Edits to a nanobody modelled against a PAS domain-containing protein

The target was a PAS domain-containing protein from Actinomycetes, possibly a single domain of it. Its site comprised a helical face, neighbouring loops and the edge of a strand.

Target sequence: MGVKDSYAVVVADTDGLIRSWDSGAERLLGHQAGAVVGQRLDVIVPDEYKEAHWTAFHALMATPATSTDTALDRGAVRLPVHCQDGSVRPLAVRLILLRDPWGSPAGAVALFSAAEAPAGADALPEL

Starting nanobody: QVQLVESGGGLVQAGGSLRLSCAASGSLSSFFVMGWYRQAPGKERELVAAIVVSGGGAYYADSVKGRFTISRDNAKNTVYLQMNSLKPEDTAVYYCAAMGRGPYYLYWGQGTQVTVSS

Predicted starting complex, target first:
């Protein structure tokens, strides 16, 4: 089982509601899909960071359909993640803005990994 | 260290306009998101408007959409909030906020009071 086979994948819509929560997310984050699909994405955000999280999310969902700015893909960062068991774990997270066929925001995908960086890769920025 | 200094608040009659400014001590390009919050007495702080600095669009809270406009001037390292058609319900302390490249941390200004009289 390689690093790429162990990813957790979470999909949120433009309102920040969880629409997809895969088996990797169940293993890594602890919540079962049936318990969190339809809930706000911030169930995995530690309380002190929720305000900043929603500020960034709302700003990203305001991206124009015509934008070609690649800086909207912020790359990966190591973030504290609030897991079902109550623990807060630093996980590697990559966020991708989803666009509909016309380019308008349709939500976001978050990919999570607990793996260390591959050999030769730069360390991820941390909070 | 990041410093954000708001100005432009004051007393204005309902229907009037104000423009708030937020001067940053460094380049705006070092931030991912900048925005404006407000806090009325006895209420929780709420997001009013935000932009992705690199060129995204602007988010507005429903209560201010169509009346407020967020903008920036990179040469002056300044973010603005143009507030038109002001209502007494807009009375609050307005705070500038900025997010660096680490996404869970906001830098805050000291706040500027806006008072809208009926």

All structures and outcomes were computed, and none was measured experimentally. Residues were numbered sequentially along each chain, without an antibody scheme. Each trial edited the best design so far, called the parent, and was compared with it.

Trial 1. Y104K was predicted to weaken binding greatly. In the binder's CDR3 loop, Tyr104 had lain against target Val45, Tyr49, His53, Leu79 and Pro80. Lysine found no stable partner, and the pose shifted. This largely nonpolar patch probably offered little to compensate for burying a charge. The parent was kept.

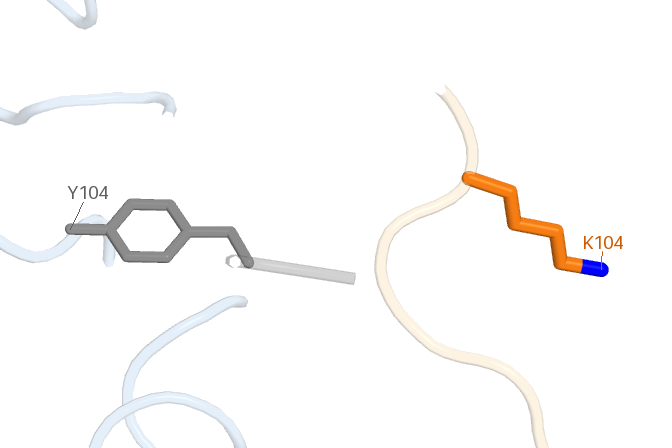
Y104K, with the old binder laid onto the new pose and no target residue near enough to draw (in close-ups, old side chains are gray, new ones orange and target residues blue). In every panel, a dashed line is a polar contact in that particular model; the description keeps to bonds found in a majority of the models.

Trial 2. With M99L and P103E in CDR3, predicted affinity rose. Leu99 kept methionine's contact with target Ala52 but lost Ala56. Pro103 had touched target Leu79, whereas Glu103 hydrogen-bonded through its backbone to target Arg74. Binder Phe32 and Arg101 also gained contact with target Asp73. A closer fit to this target loop may have helped, though neither edit was isolated. Both were carried forward.

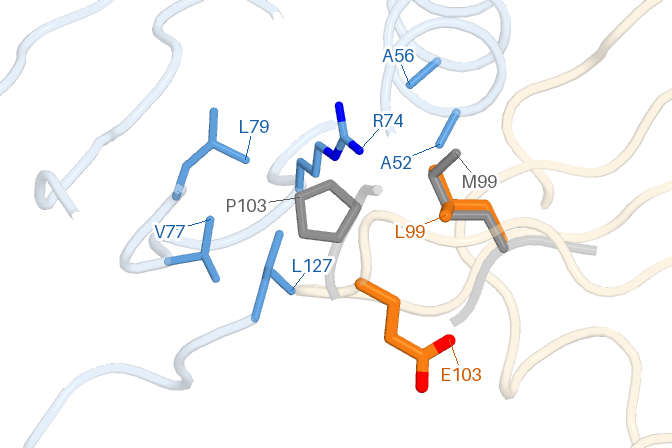
M99L and P103E near target Ala52, Ala56, Arg74 and Leu79.

Trial 3. Y59R and Y105M made the modelled interaction weaker. In CDR2, Arg59 retained tyrosine's contact with target His58 and added Ala59, while Met105 in CDR3 settled against target Tyr49. However, binder framework residue Leu47 left target Thr55 and His58, which may have outweighed these additions. Neither edit was retained.

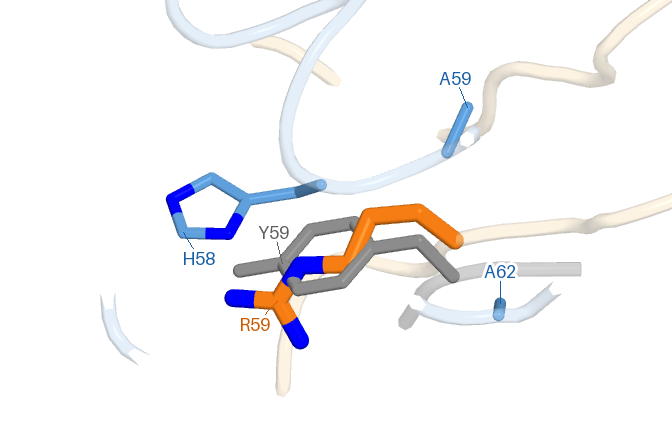
Y59R beside target His58, Ala59 and Ala62.

Trial 4. V52E with Y104F produced a large predicted loss. Val52 in CDR2 had nestled against target Ala59, Leu60 and Thr63; glutamate kept only Ala59 and formed a salt bridge with target Arg74. Phe104 held target Tyr49 and gained Pro80 but lost Arg74, Val77, Leu79 and Leu127. The salt bridge apparently could not repay the lost packing, and the pair was dropped.

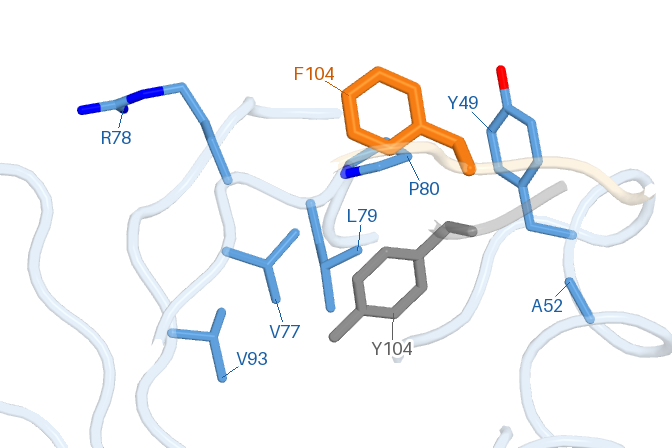
Y104F among target Tyr49, Val77, Leu79 and Pro80.

Trial 5. G102L left predicted affinity essentially unchanged. This CDR3 glycine had shared a backbone hydrogen bond with target Arg74. Leucine instead touched target Gly75 and Pro125, while the backbone of binder Arg101 bonded to Arg74. The gains and losses seemed to cancel, and the parent stayed.

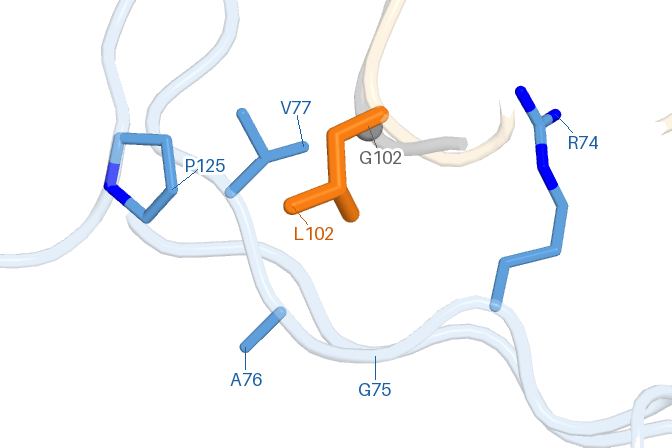
G102L near target Arg74, Gly75 and Pro125.

Trial 6. The combination of F32W and G102P was inferior by the score. Phe32 in CDR1 had contacted target Leu60, Leu72, Asp73 and Arg74; the bulkier tryptophan kept only Arg74 and added Ala56. Pro102, which has no backbone amide hydrogen, touched target Pro125 but lost the bond to Arg74. Either change could have been responsible, and both were discarded.

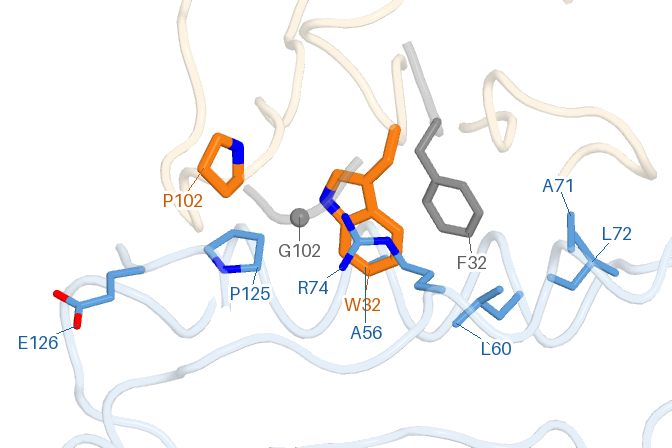
F32W and G102P with target Ala56, Leu60, Arg74 and Pro125.

Trial 7. Predicted affinity fell with F32L, E103G and Y105F. Of phenylalanine's target partners, Leu32 retained only Leu72. Gly103 lost the backbone bond to target Arg74, perhaps through added flexibility, and position 105, already peripheral, made no lasting contact. The parent was unchanged.

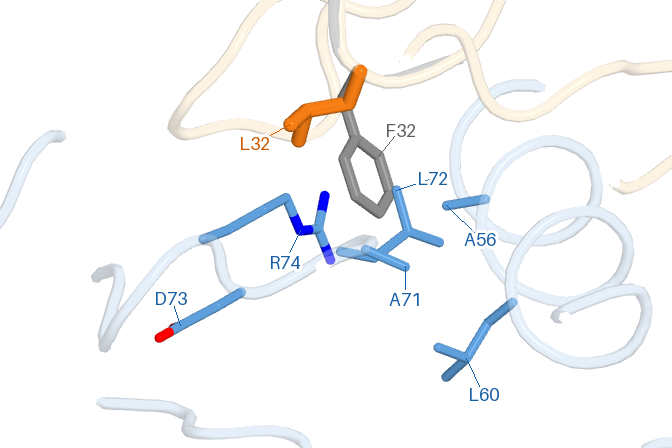
F32L near target Leu60, Leu72, Asp73 and Arg74.

Trial 8. F32L, I51L and R101Q together were about neutral by the score. Leu32 kept only target Arg74, CDR2 position 51 still merely grazed target Ala59, and Gln101 lost arginine's hydrogen bond to the backbone of target Asp73. The contacts did not explain why these losses were tolerated. The edits were not adopted.

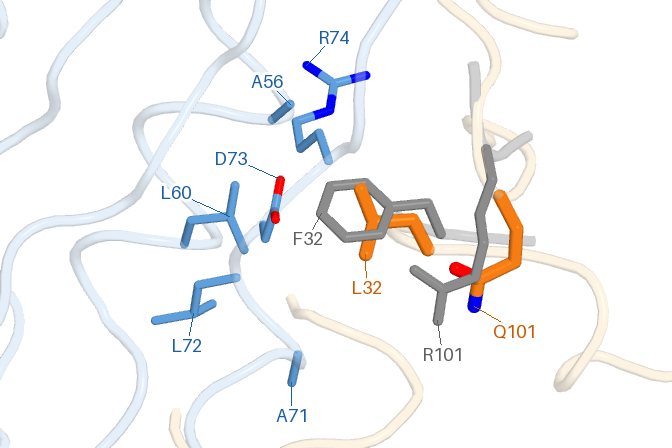
F32L and R101Q beside target Leu72, Asp73 and Arg74.

Trial 9. L99I and R101Y were predicted to weaken binding. Ile99 extended leucine's contact with target Ala52 to Thr55 and Ala56, whereas Tyr101 gave up the bond to target Asp73. That bond had also vanished in trial 8 without a net penalty, so the cause was uncertain. The parent was kept.

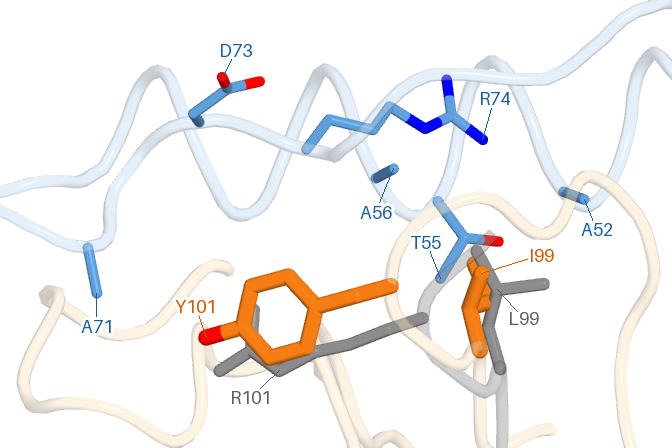
L99I and R101Y near target Ala52, Thr55, Ala56 and Asp73.

Trial 10. A58Y gave a predicted loss. Like alanine, tyrosine at this CDR2 position only brushed target Ala62. Meanwhile binder Val33 left target Ala56, and binder Val52 left target Leu60 and Thr63. The large ring may have disturbed nearby packing without adding any, and it was rejected.

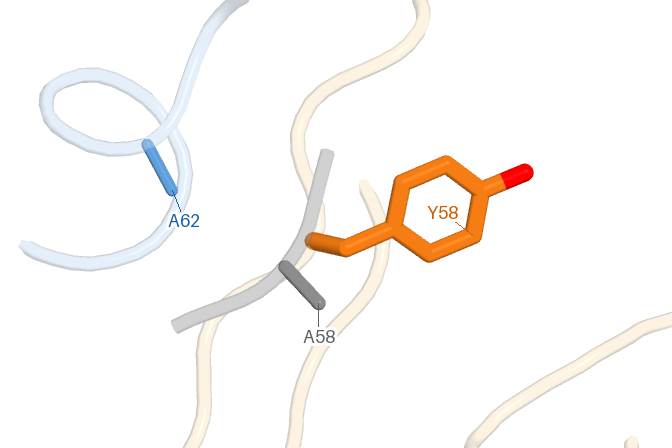
A58Y beside target Ala62.

Trial 11. With G56P and Y59K in CDR2, the modelled interaction became far weaker. Gly56 had skirted target Ala62, Thr63, Pro64 and Ser67, and Tyr59 had rested on target His58. The variant could not be placed reliably, so its contacts were unknown. Proline may have constrained the loop unfavorably, but neither edit was isolated or kept.

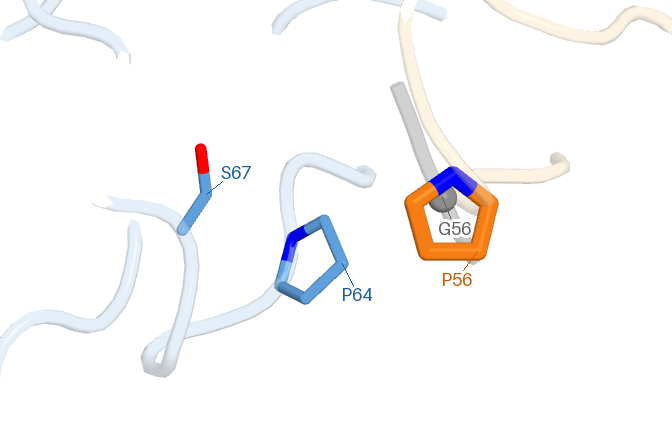
G56P near target Pro64 and Ser67.

Trial 12. R101K and Y104S brought no clear predicted change. Lys101 lost the bond to target Asp73, and Ser104 kept target Tyr49 while giving up Arg74, Val77, Leu79 and Leu127. This suggested that position 104 did not require an aromatic ring. The parent remained.

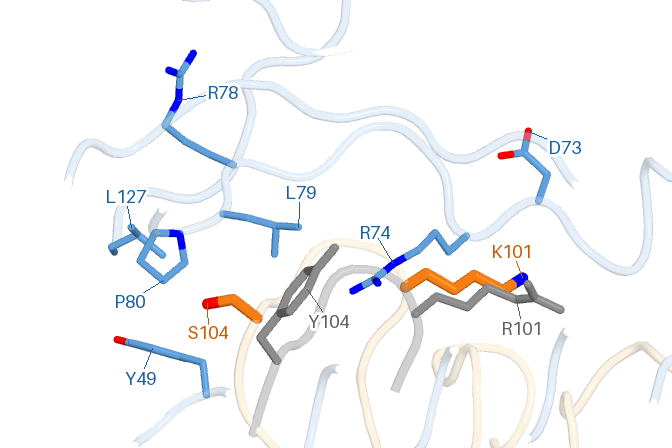
R101K and Y104S with target Tyr49, Asp73, Arg74 and Leu79.

Trial 13. V33T with A58Y lowered predicted affinity sharply. Val33 in CDR1 had covered target Thr55, Ala56 and Ala59; threonine reached only Thr55, and Tyr58 again barely met target Ala62. The loss exceeded that of A58Y alone, suggesting that a hydroxyl suited this alanine-rich helical face poorly. Both edits were dropped.

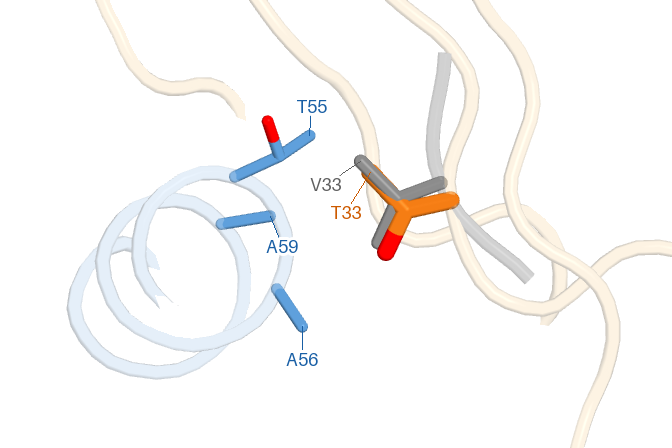
V33T facing target Thr55, Ala56 and Ala59.

Trial 14. V52I scored level with the parent. Isoleucine preserved valine's contacts with target Ala59 and Leu60 but not Thr63. The surface apparently accepted a slightly larger aliphatic side chain without rewarding it, so valine stayed.

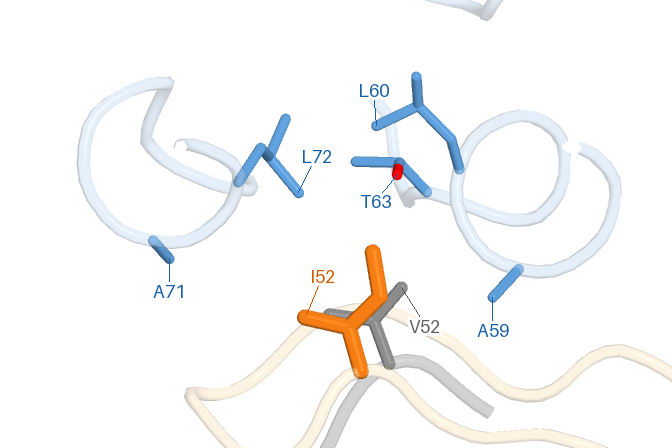
V52I against target Ala59, Leu60 and Thr63.

Trial 15. F32L, S54A and L106I caused a large predicted loss. Leu32 retained only target Arg74. Lacking serine's hydroxyl, Ala54 in CDR2 lost the hydrogen bond to the backbone of target Ala71. Ile106 in CDR3 kept target Glu51 and Ala52 but lost Thr55. Since F32L had been tolerated in trial 8, the other edits were plausible contributors. None was retained.

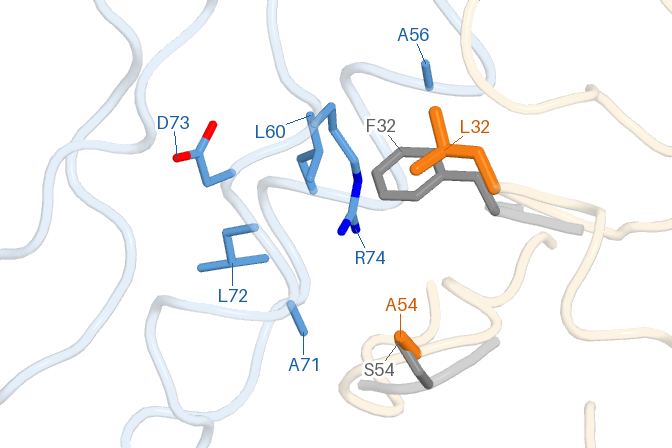
F32L and S54A near target Ala71, Leu72 and Arg74.

Trial 16. The modelled interaction got weaker with Y59N. Asparagine still touched target His58, but binder Leu47 lost target Thr55 and His58, as in trial 3. The tyrosine ring may have supported this neighbouring framework contact, and it was kept.

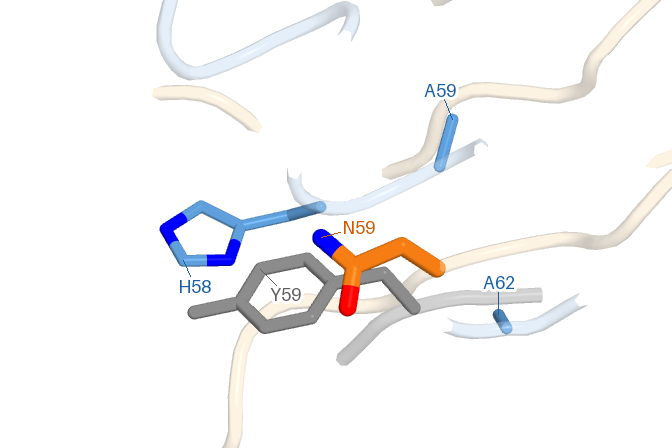
Y59N beside target His58, Ala59 and Ala62.

Trial 17. Y104P was predicted to strengthen binding. Proline kept target Tyr49 and Leu127, gained Pro80, and released Arg74, Val77 and Leu79. Binder Leu99 now lay against target Arg74, to which the backbone of binder Gly100 also hydrogen-bonded. The compact, rigid ring may have suited the nonpolar patch while holding CDR3 in a favorable shape. This design became the parent.

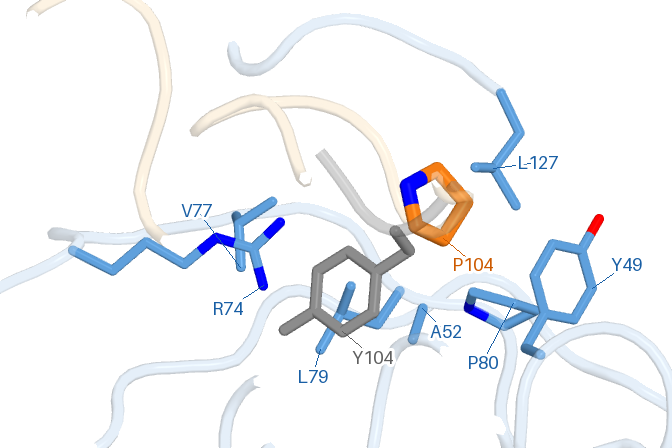
Y104P among target Tyr49, Leu79, Pro80 and Leu127.

Trial 18. G55A, G56D and G102L yielded a predicted gain. In CDR2, Ala55 remained at the margin, like glycine, while Asp56 exchanged a backbone bond to target Ser67 for contact with Pro64. Leu102 reached target Pro125, where glycine had only skimmed Arg74 and Val77, and binder Val52 regained target Thr63. Added packing and less flexible loops may have helped, although no edit was isolated in this parent. All were kept.

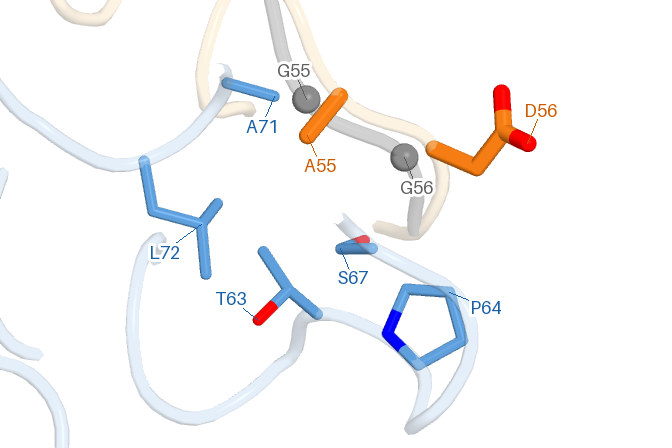
G55A and G56D near target Thr63, Pro64, Ser67 and Ala71.

The best design came from trial 18 and carried G55A, G56D, M99L, G102L, P103E and Y104P. It was far superior to the start by the score, and its interface was modelled with confidence.

Final nanobody: QVQLVESGGGLVQAGGSLRLSCAASGSLSSFFVMGWYRQAPGKERELVAAIVVSADGAYYADSVKGRFTISRDNAKNTVYLQMNSLKPEDTAVYYCAALGRLEPYLYWGQGTQVTVSS

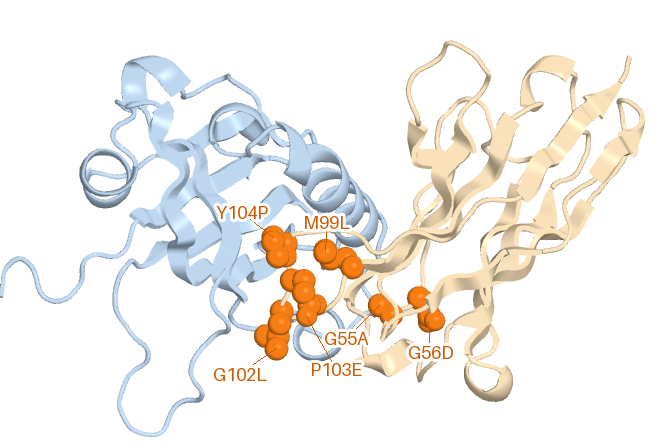
The final complex, with the target pale blue, the binder pale orange and side chains that differ from the start as orange spheres.

Overall, the predictions favored nonpolar binder residues on the target's helical face: Phe32, Val33, and valine or isoleucine at 52 around target Ala56, Ala59 and Leu60, with Tyr59 and Leu47 at target His58. Binder Tyr37, Arg45, Leu106 and Trp108 surrounded target Glu51, with Arg45 supplying a salt bridge, although only position 106 among these was varied. The target's loop region was held by hydrogen bonds, from binder Ser54 to the backbone of target Ala71 and from the CDR3 backbone at 100, 101 and 103 to target Arg74. Proline was the favored binder residue at 104, against target Tyr49, Pro80 and Leu127.

The predictions disfavored binder lysine at 104, tyrosine at 58 and asparagine at 59. Less certainly, because they came with other edits, they also argued against a polar residue at 33, a charge at 52, loss of the hydroxyl at 54 and proline at 56.